# Reading side-chain swaps in a nanobody against a glutaredoxin-like domain

A glutamate projects from a loop of the target, a glutaredoxin-like domain from Corynebacterium, placing a negative charge beside a nonpolar patch formed by two strands and a helix. This is the site our nanobody faces. All structures and outcomes here are computed rather than measured, so read every effect on binding as a prediction.

Target sequence: MRRVELMVRESCGSCARVAEQIAPVVAKHGASLSLVDVDKAADPELAMEYGDRLPVVVIDGEEFACWEVDNEDLAAELR

Starting nanobody: QVQLQESGGGLVQPGGSLRLSCAASGTTVRYSFMGWYRQAPGKERELVASIFLSSTTRYAESVEGRFTISRDNVKNTLYLQMNSLKPEDTAMYYCRDRLSDSWGQGTQVTVSS

Predicted complex (target, then binder):
């Protein structure tokens, strides 16, 4: 099962919108989707790595997209 | 597997209050994108309130100032505090995990004199 993580923070104006946008695609392809709050995650380096490019889609630990996500591209990746 | 169970609905007079609960399993309410929806007879299901992460909340205009969404991370439970209830709030209320698109079975709220 593919693991999709969306790197987010509270102050990110587009993060909720992107989460809502990708959730149906992730669910349709049997992948899991979780949110990772870069400011509250156990790994304190996440905010440094991702904080200027939120939201960031990470699939099985590898960055797939930042800021915006094309649902067709995401669906193709999860096939 | 995400499972959601609503409770706390009932019959209440106009101006009254209710608190709805949504017990969750298979997801952690602390790190989720969850919401309350309602459906009145003959109408489409509509978003009432949502919470993103810990404190980013959004409300339908018709309930803003009267309803408050919150969560209890220890009990893994989402809440909707409904104050100043009006007859037009009468509906079946549903909890939803927006990440997994999972729904509870609903709890009926009826506001009538």
């Amino acid at each position: 099962m593919r693991r999709v993580e969306l790197m987010v923070r509270e102050s990110c104006g587009s993060c909720a919108r992107v989460a809502e946008q990708i959730a149906p695609v992730v669910a349709k392809h049997g992948a899991s989707l979780s949110l990772v709050d870069v400011d509250k995650a156990a790994d304190p380096e996440l905010a440094m790595e991702y904080g200027d490019r939120l939201p960031v889609v990470v699939i099985d630990g590898e960055e797939f997209a930042c800021w915006e996500v094309d649902n067709e591209d995401l669906a193709a990746e999860l096939r | 597997q995400v499972q959601l169970q609503e409770s706390g609905g009932g019959l209440v007079q106009p101006g009254g209050s209710l608190r709805l609960s949504c017990a969750a399993s298979g997801t952690t309410v602390r790190y989720s994108f969850m919401g309350w929806y309602r459906q009145a007879p003959g109408k489409e299901r509509e978003l009432v309130a949502s919470i993103f992460l810990s404190s980013t909340t959004r409300y339908a205009e018709s309930v803003e100032g009267r309803f408050t969404i919150s969560r209890d991370n220890v009990k893994n439970t989402l809440y909707l505090q409904m104050n100043s209830l009006k007859p037009e709030d009468t509906a079946m209320y549903y909890c939803r995990d927006r990440l997994s698109d999972s729904w509870g079975q609903g709890t009926q709220v009826t506001v009538s004199s």

Numbering runs sequentially along each chain, not by an antibody scheme. Swaps fall in the binder's CDR1 (positions 31–33), CDR2 (52–58) and CDR3 (98–99), and each design is built on and compared with the best design so far.

## Design 1: F33W+T56Y

Binder Phe33 rests on Ala16 and Glu20 of the target helix, while binder Thr56 hydrogen-bonds to the target's loop glutamate, Glu10. What happens when both side chains grow?

Result: The calculation disfavors the pair. No reliable pose emerges, so contacts cannot tell us which swap is responsible.

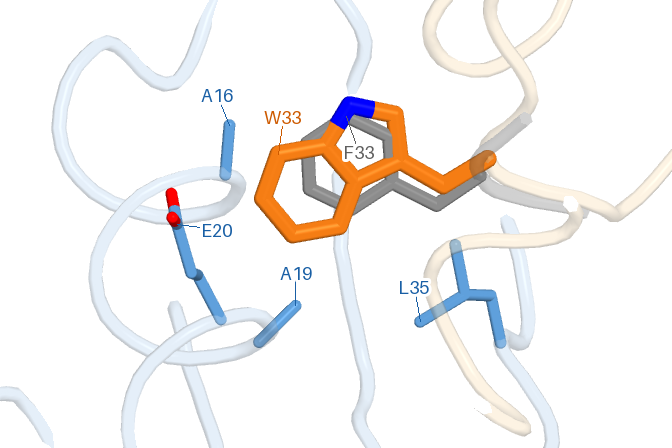
F33W is shown near target Ala16, Ala19, Glu20 and Leu35, with the old side chain gray, the new one orange and target residues blue. Throughout, dashed lines are the polar contacts of just the one model drawn; the description keeps to bonds found in a majority of the models.

## Design 2: F52E

Binder Phe52 lies against target Val8, Cys15, Ala16 and Leu35, spanning strands and helix. How does glutamate fare here?

Result: It is far inferior by the score, and its placement is uncertain. A carboxylate probably pays heavily to shed water against this nonpolar patch, while covering less of it than the ring.

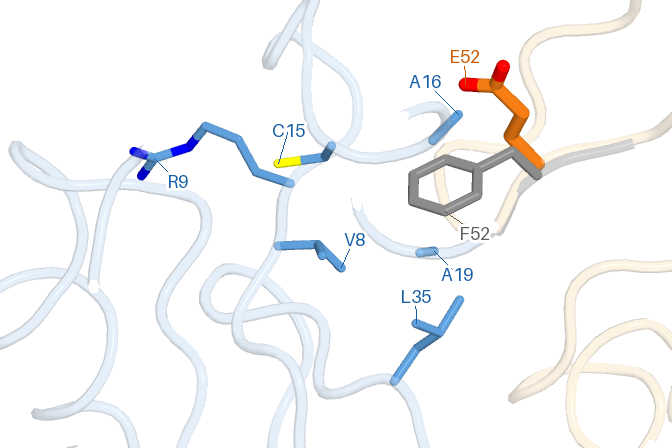
F52E is overlaid on the earlier pose, near target Val8, Cys15, Ala16 and Leu35.

## Design 3: Y31L+F52A

Binder Tyr31 grazes target Leu35 and Lys40, while binder Phe52 covers the nonpolar patch. What if both rings give way to aliphatic side chains?

Result: This design is strongly disfavored by the calculation and has no dependable pose. Alanine plausibly leaves the patch uncovered, though Y31L may contribute.

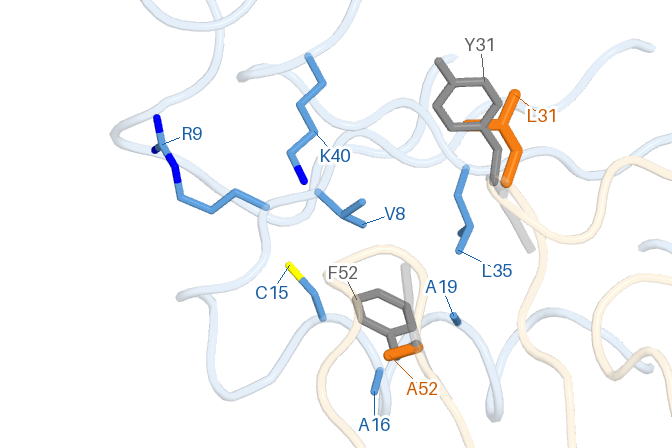
Y31L+F52A is overlaid on the earlier pose, near target Val8, Cys15, Leu35 and Lys40.

## Design 4: F33I+S55H

Binder Phe33 meets the target helix, and binder Ser55 hydrogen-bonds to target Glu10 through both backbone and hydroxyl. How do isoleucine and histidine compare?

Result: They are inferior by the score. The complex is too uncertain to show whether the missing ring or the missing hydroxyl matters more.

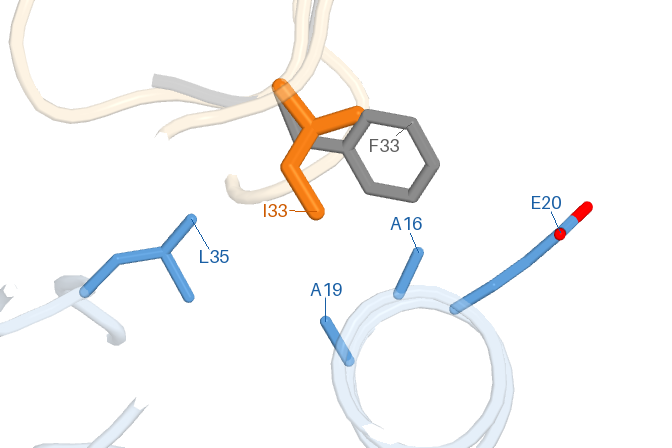
F33I is overlaid on the earlier pose, near target Ala16 and Glu20.

## Design 5: L53Y+L99M

Binder Leu53 nestles against target Val8, Arg9, Glu10 and Leu35, and binder Leu99 also touches that Leu35. What do a phenol and a flexible thioether do in their places?

Result: The calculation disfavors them and settles on no clear pose. Tyrosine may be too bulky for the site, but the swaps cannot be separated.

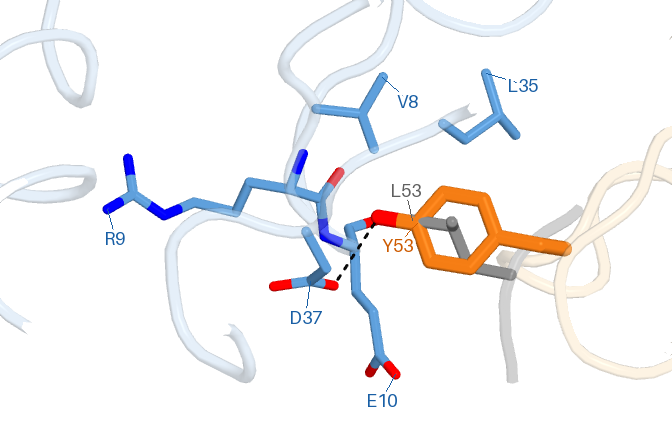
L53Y appears with target Val8, Arg9, Glu10 and Leu35.

## Design 6: L53S+L99D

The same two binder leucines share target Leu35 as a partner. What if they become serine and aspartate?

Result: The design is far inferior by the score, with no trustworthy placement. Small polar groups are probably poor partners for a hydrocarbon surface.

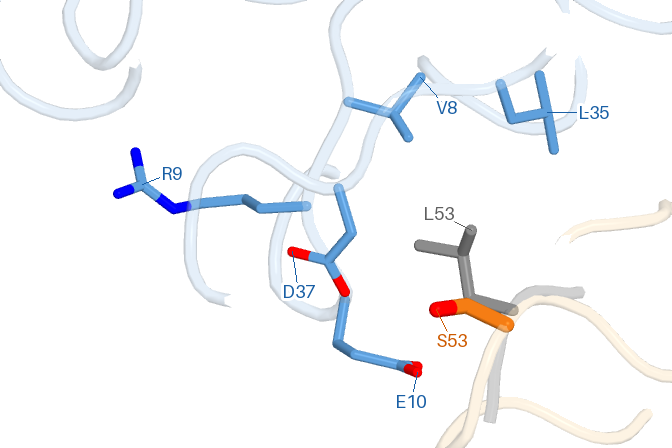
L53S is overlaid on the earlier pose, near target Val8, Glu10 and Leu35.

## Design 7: S54E

Binder Ser54 hydrogen-bonds to two oppositely charged target residues, Glu10 and Lys40. How does a negative charge fare between them?

Result: The calculation favors it, and S54E is carried forward. Binder Glu54 keeps the backbone hydrogen bond to target Glu10 and forms a salt bridge with target Lys40. That attraction seems to outweigh the nearby like charge.

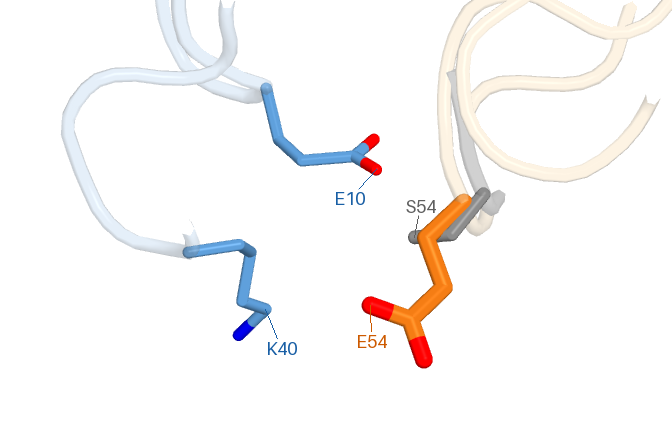
S54E is shown with target Glu10 and Lys40.

## Design 8: F33T+L53G

Binder Phe33 leans on the target helix, and binder Leu53 on the strands and loop. What follows from shrinking both?

Result: The pair is heavily disfavored by the calculation. Lost nonpolar contact is a reasonable guess, with no reliable pose to confirm it.

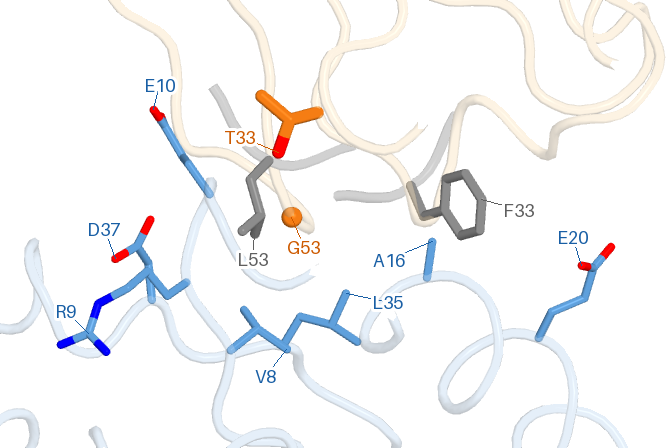
F33T+L53G appears with target Val8, Ala16, Glu20 and Leu35.

## Design 9: Y31K+F33Y

Binder Tyr31 now rests against target Asp37 and Lys40, and binder Phe33 against target Ala16 and Glu20. What if the first becomes lysine and the second gains a hydroxyl?

Result: Far superior by the score, this becomes the best design so far. Binder Lys31 makes a backbone-to-backbone hydrogen bond with target Leu35. Binder Tyr33 keeps the ring's contacts and hydrogen-bonds to target Glu20, while binder Leu99 gains target Leu33 and Ser34. The nanobody may sit more snugly, but neither swap can take sole credit.

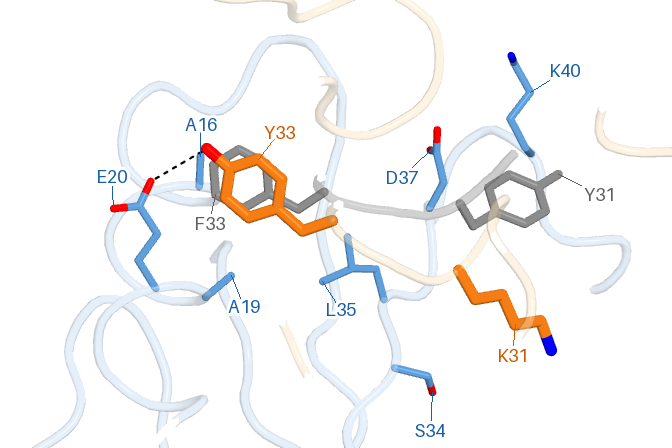
Y31K+F33Y is shown with target Ala16, Glu20, Leu35 and Asp37.

## Design 10: Y33Q+F52L

Binder Tyr33 touches target Ala16 and bonds to target Glu20, while binder Phe52 occupies the nonpolar patch. How do glutamine and leucine compare?

Result: The calculation strongly disfavors them, leaving the pose unresolved. Glutamine can still hydrogen-bond and leucine is still nonpolar, which suggests that ring shape matters at one or both positions.

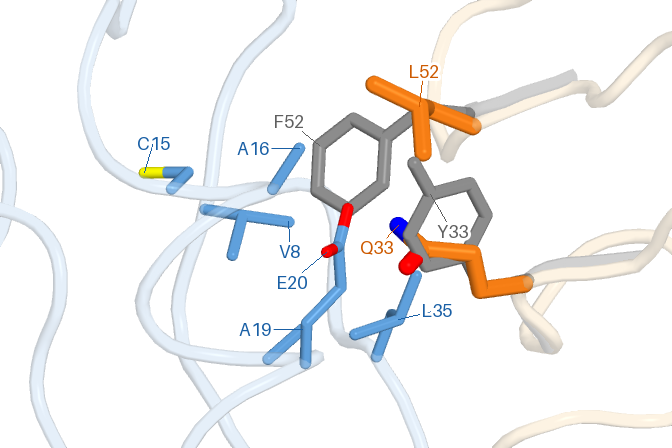
Y33Q+F52L is overlaid on the earlier pose, near target Val8, Ala16, Glu20 and Leu35.

## Design 11: R98I

Binder Arg98 lies along target Glu20 and forms a salt bridge with it. What does an uncharged, branched side chain do here?

Result: The design is about level by the score and is not kept. Binder Ile98 still touches target Glu20, and binder Arg96 takes over the salt bridge, perhaps compensating. The hydrogen bonds from binder Lys31 and Tyr33 disappear.

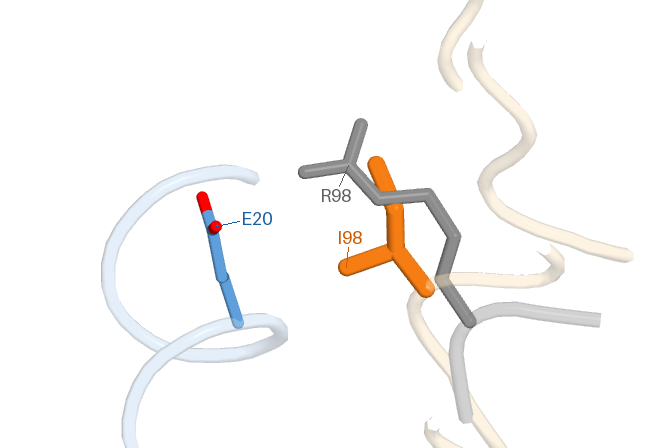
R98I appears beside target Glu20.

## Design 12: R58K

Binder Arg58 has no consistent contact with the target. Does the kind of positive side chain matter?

Result: The calculation has no real preference, so arginine stays. Lysine makes no lasting contact either, which probably explains the tie.

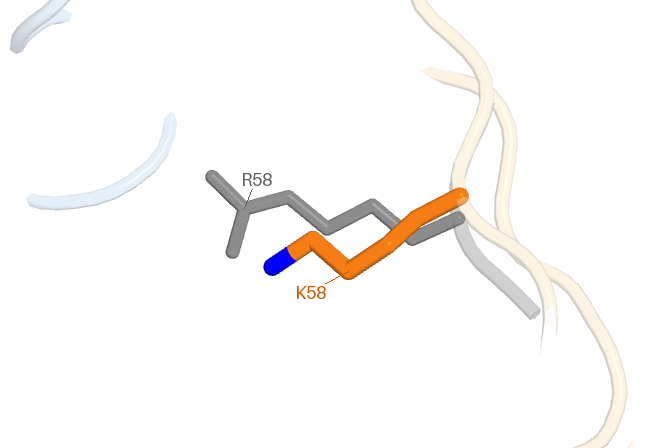
R58K is shown with no target residue close enough to draw.

## Design 13: S32T+F52L

Binder Ser32 only brushes target Leu35, whereas binder Phe52 meets target Val8, Cys15, Ala16 and Leu35. What do threonine and leucine change?

Result: This pair is inferior by the score. Binder Thr32 remains peripheral, and binder Leu52 no longer reaches target Val8. Binder Leu53 loses target Leu35, and binder Leu99 trades target Ser34 for Ala19. Thinner coverage of the patch is a plausible cause.

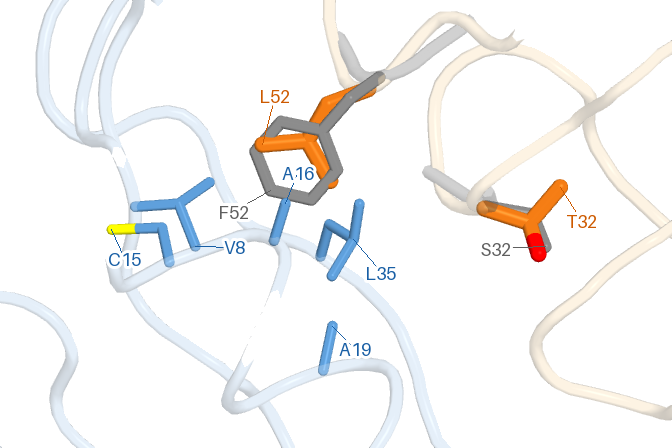
S32T+F52L appears with target Val8, Cys15, Ala16 and Leu35.

## Design 14: L53I+T56N

Binder Leu53 now reaches target Asp37 as well as its original partners, and binder Thr56 bonds to target Glu10 through backbone and hydroxyl. How do an isomer and an amide fare?

Result: They are strongly disfavored by the calculation. Binder Ile53 keeps all those partners except Asp37, but binder Asn56 only skims target Glu10. Binder Glu54 leans onto that glutamate, and binder Leu99 loses target Ser34. The missing hydrogen bonds may matter most, though neither swap is isolated.

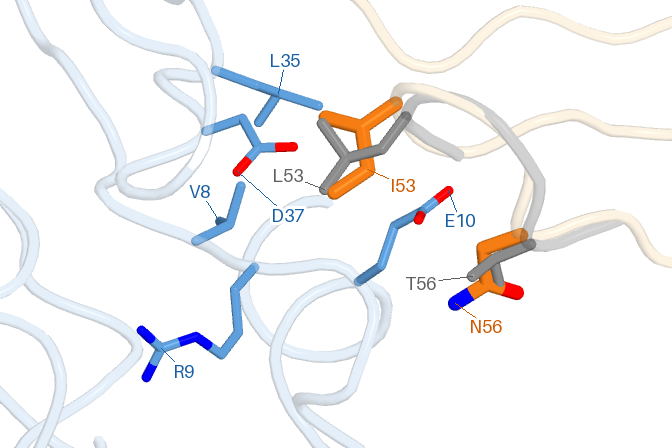
L53I+T56N is shown with target Val8, Glu10, Leu35 and Asp37.

## Design 15: K31Y+T56S

Binder Lys31 pairs its backbone with that of target Leu35, and binder Thr56 holds target Glu10. What if tyrosine returns and threonine sheds its methyl group?

Result: By the score, the design is far inferior. Binder Tyr31 merely grazes target Leu35, and binder Ser56 keeps only the side-chain bond to target Glu10. Binder Tyr33 loses its hydrogen bond, and contacts with target Asp37 and Ser34 fade. Either swap might shift how the loops sit.

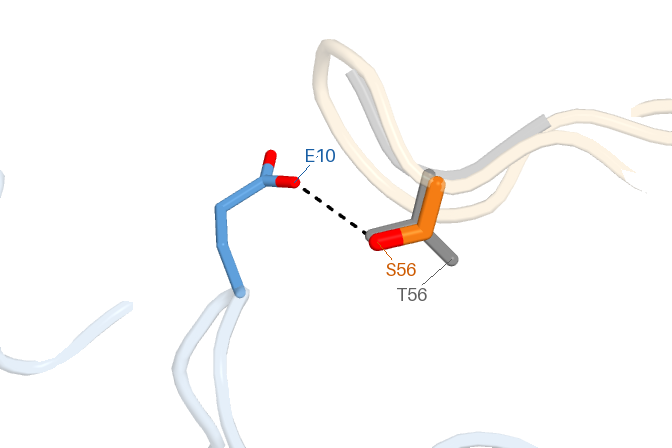
T56S appears beside target Glu10.

## Design 16: K31R+L99Y

Binder Lys31 and Leu99 meet the same target strand, the leucine lying across target Leu33, Ser34 and Leu35. What happens with larger residues at both positions?

Result: The calculation disfavors them by a wide margin and yields no credible pose. Tyrosine could crowd the strand, but arginine may share the blame.

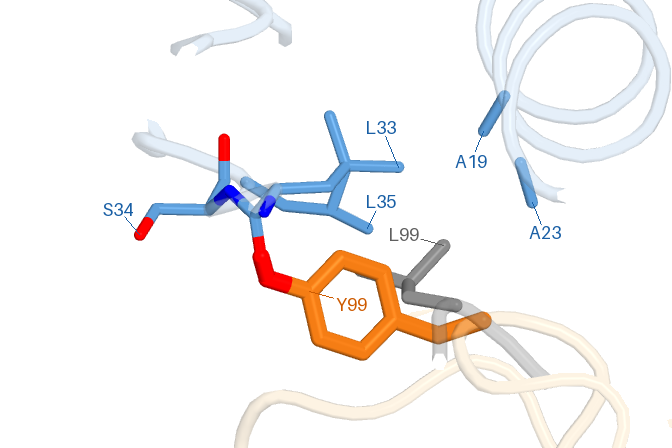
L99Y is shown with target Ala19, Ala23, Leu33 and Leu35.

## Design 17: R98I+L99V

Binder Arg98 pairs with target Glu20, and binder Leu99 covers target Leu33 through Leu35. How do two beta-branched residues compare?

Result: The pair is superior by the score, and both swaps are carried forward. Binder Val99 touches target Leu33 and Leu35, while binder Ile98 contacts target Glu20 and binder Arg96 supplies the salt bridge. Binder Thr56 gains a bond to the backbone of target Glu10, although binder Lys31 loses its backbone bond and binder Tyr33 leaves target Glu20. Because R98I alone changes the outcome little, valine likely makes the difference, at least alongside isoleucine, perhaps by letting the nanobody settle closer.

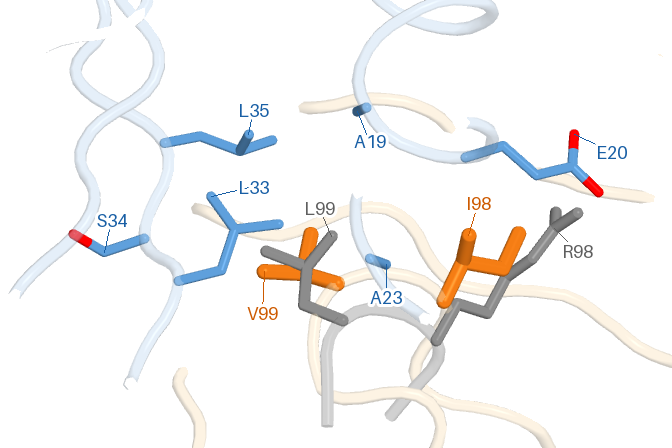
R98I+L99V appears with target Glu20, Leu33 and Leu35.

## Design 18: L53G

Binder Leu53 sits among target Val8, Glu10, Leu35 and Asp37. What if its side chain is removed?

Result: Glycine is strongly disfavored by the calculation. Only a faint contact with target Glu10 remains, and binder Thr56 loses its bond to that residue's backbone. Leucine appears both to fill space and to steady CDR2.

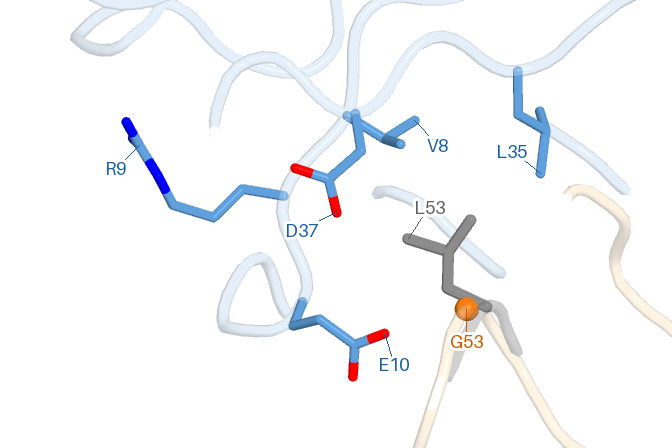
L53G is shown with target Val8, Glu10, Leu35 and Asp37.

## Design 19: L53G+T56G

Binder Leu53 bridges the target's strands and loop, and binder Thr56 bonds to both side chain and backbone of target Glu10. How does CDR2 fare with glycine at both positions?

Result: It is far inferior by the score. Both glycines scarcely reach target Glu10. Binder Phe52 exchanges target Cys15 and Ala16 for Glu10, binder Tyr33 picks up target Ala19 and Leu35, and binder Arg96 loses its salt bridge. The interface seems to slip.

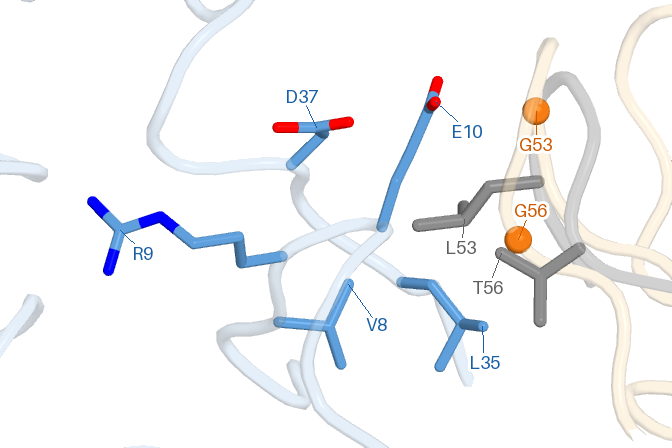
L53G+T56G appears with target Val8, Glu10, Leu35 and Asp37.

## The overall best: Y31K+F33Y+S54E+R98I+L99V

Design 17 is the overall best, far superior to the start by the score, and its interface is predicted with confidence.

Final nanobody: QVQLQESGGGLVQPGGSLRLSCAASGTTVRKSYMGWYRQAPGKERELVASIFLESTTRYAESVEGRFTISRDNVKNTLYLQMNSLKPEDTAMYYCRDIVSDSWGQGTQVTVSS

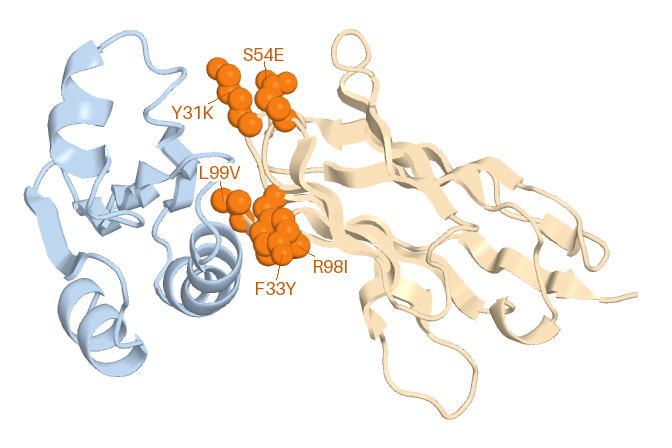
The whole final complex shows the target in pale blue, the binder in pale orange and the side chains that differ from the start as orange spheres.

## What this target wants from a binder

The predictions favor a nonpolar core in CDR2, with aromatic Phe52 over target Val8, Cys15, Ala16 and Leu35, and binder Leu53 filling the space beside it. They also favor hydrogen bonds around target Glu10, supplied by the binder backbone at positions 54–56 and the hydroxyls of Ser55 and Thr56.

Around that core, the preferred binder has Lys31 together with Tyr33, a compact valine at 99 against target Leu33 and Leu35, and an arginine within reach of target Glu20. Glutamate is favored over serine at binder position 54, although its salt bridge to target Lys40 is absent from the final model.

The predictions argue most directly against a negative charge at binder position 52 and glycine at 53. Paired swaps also suggest avoiding smaller residues at 52, replacements for Thr56, nonaromatic residues at 33, and acidic or bulky side chains at 99.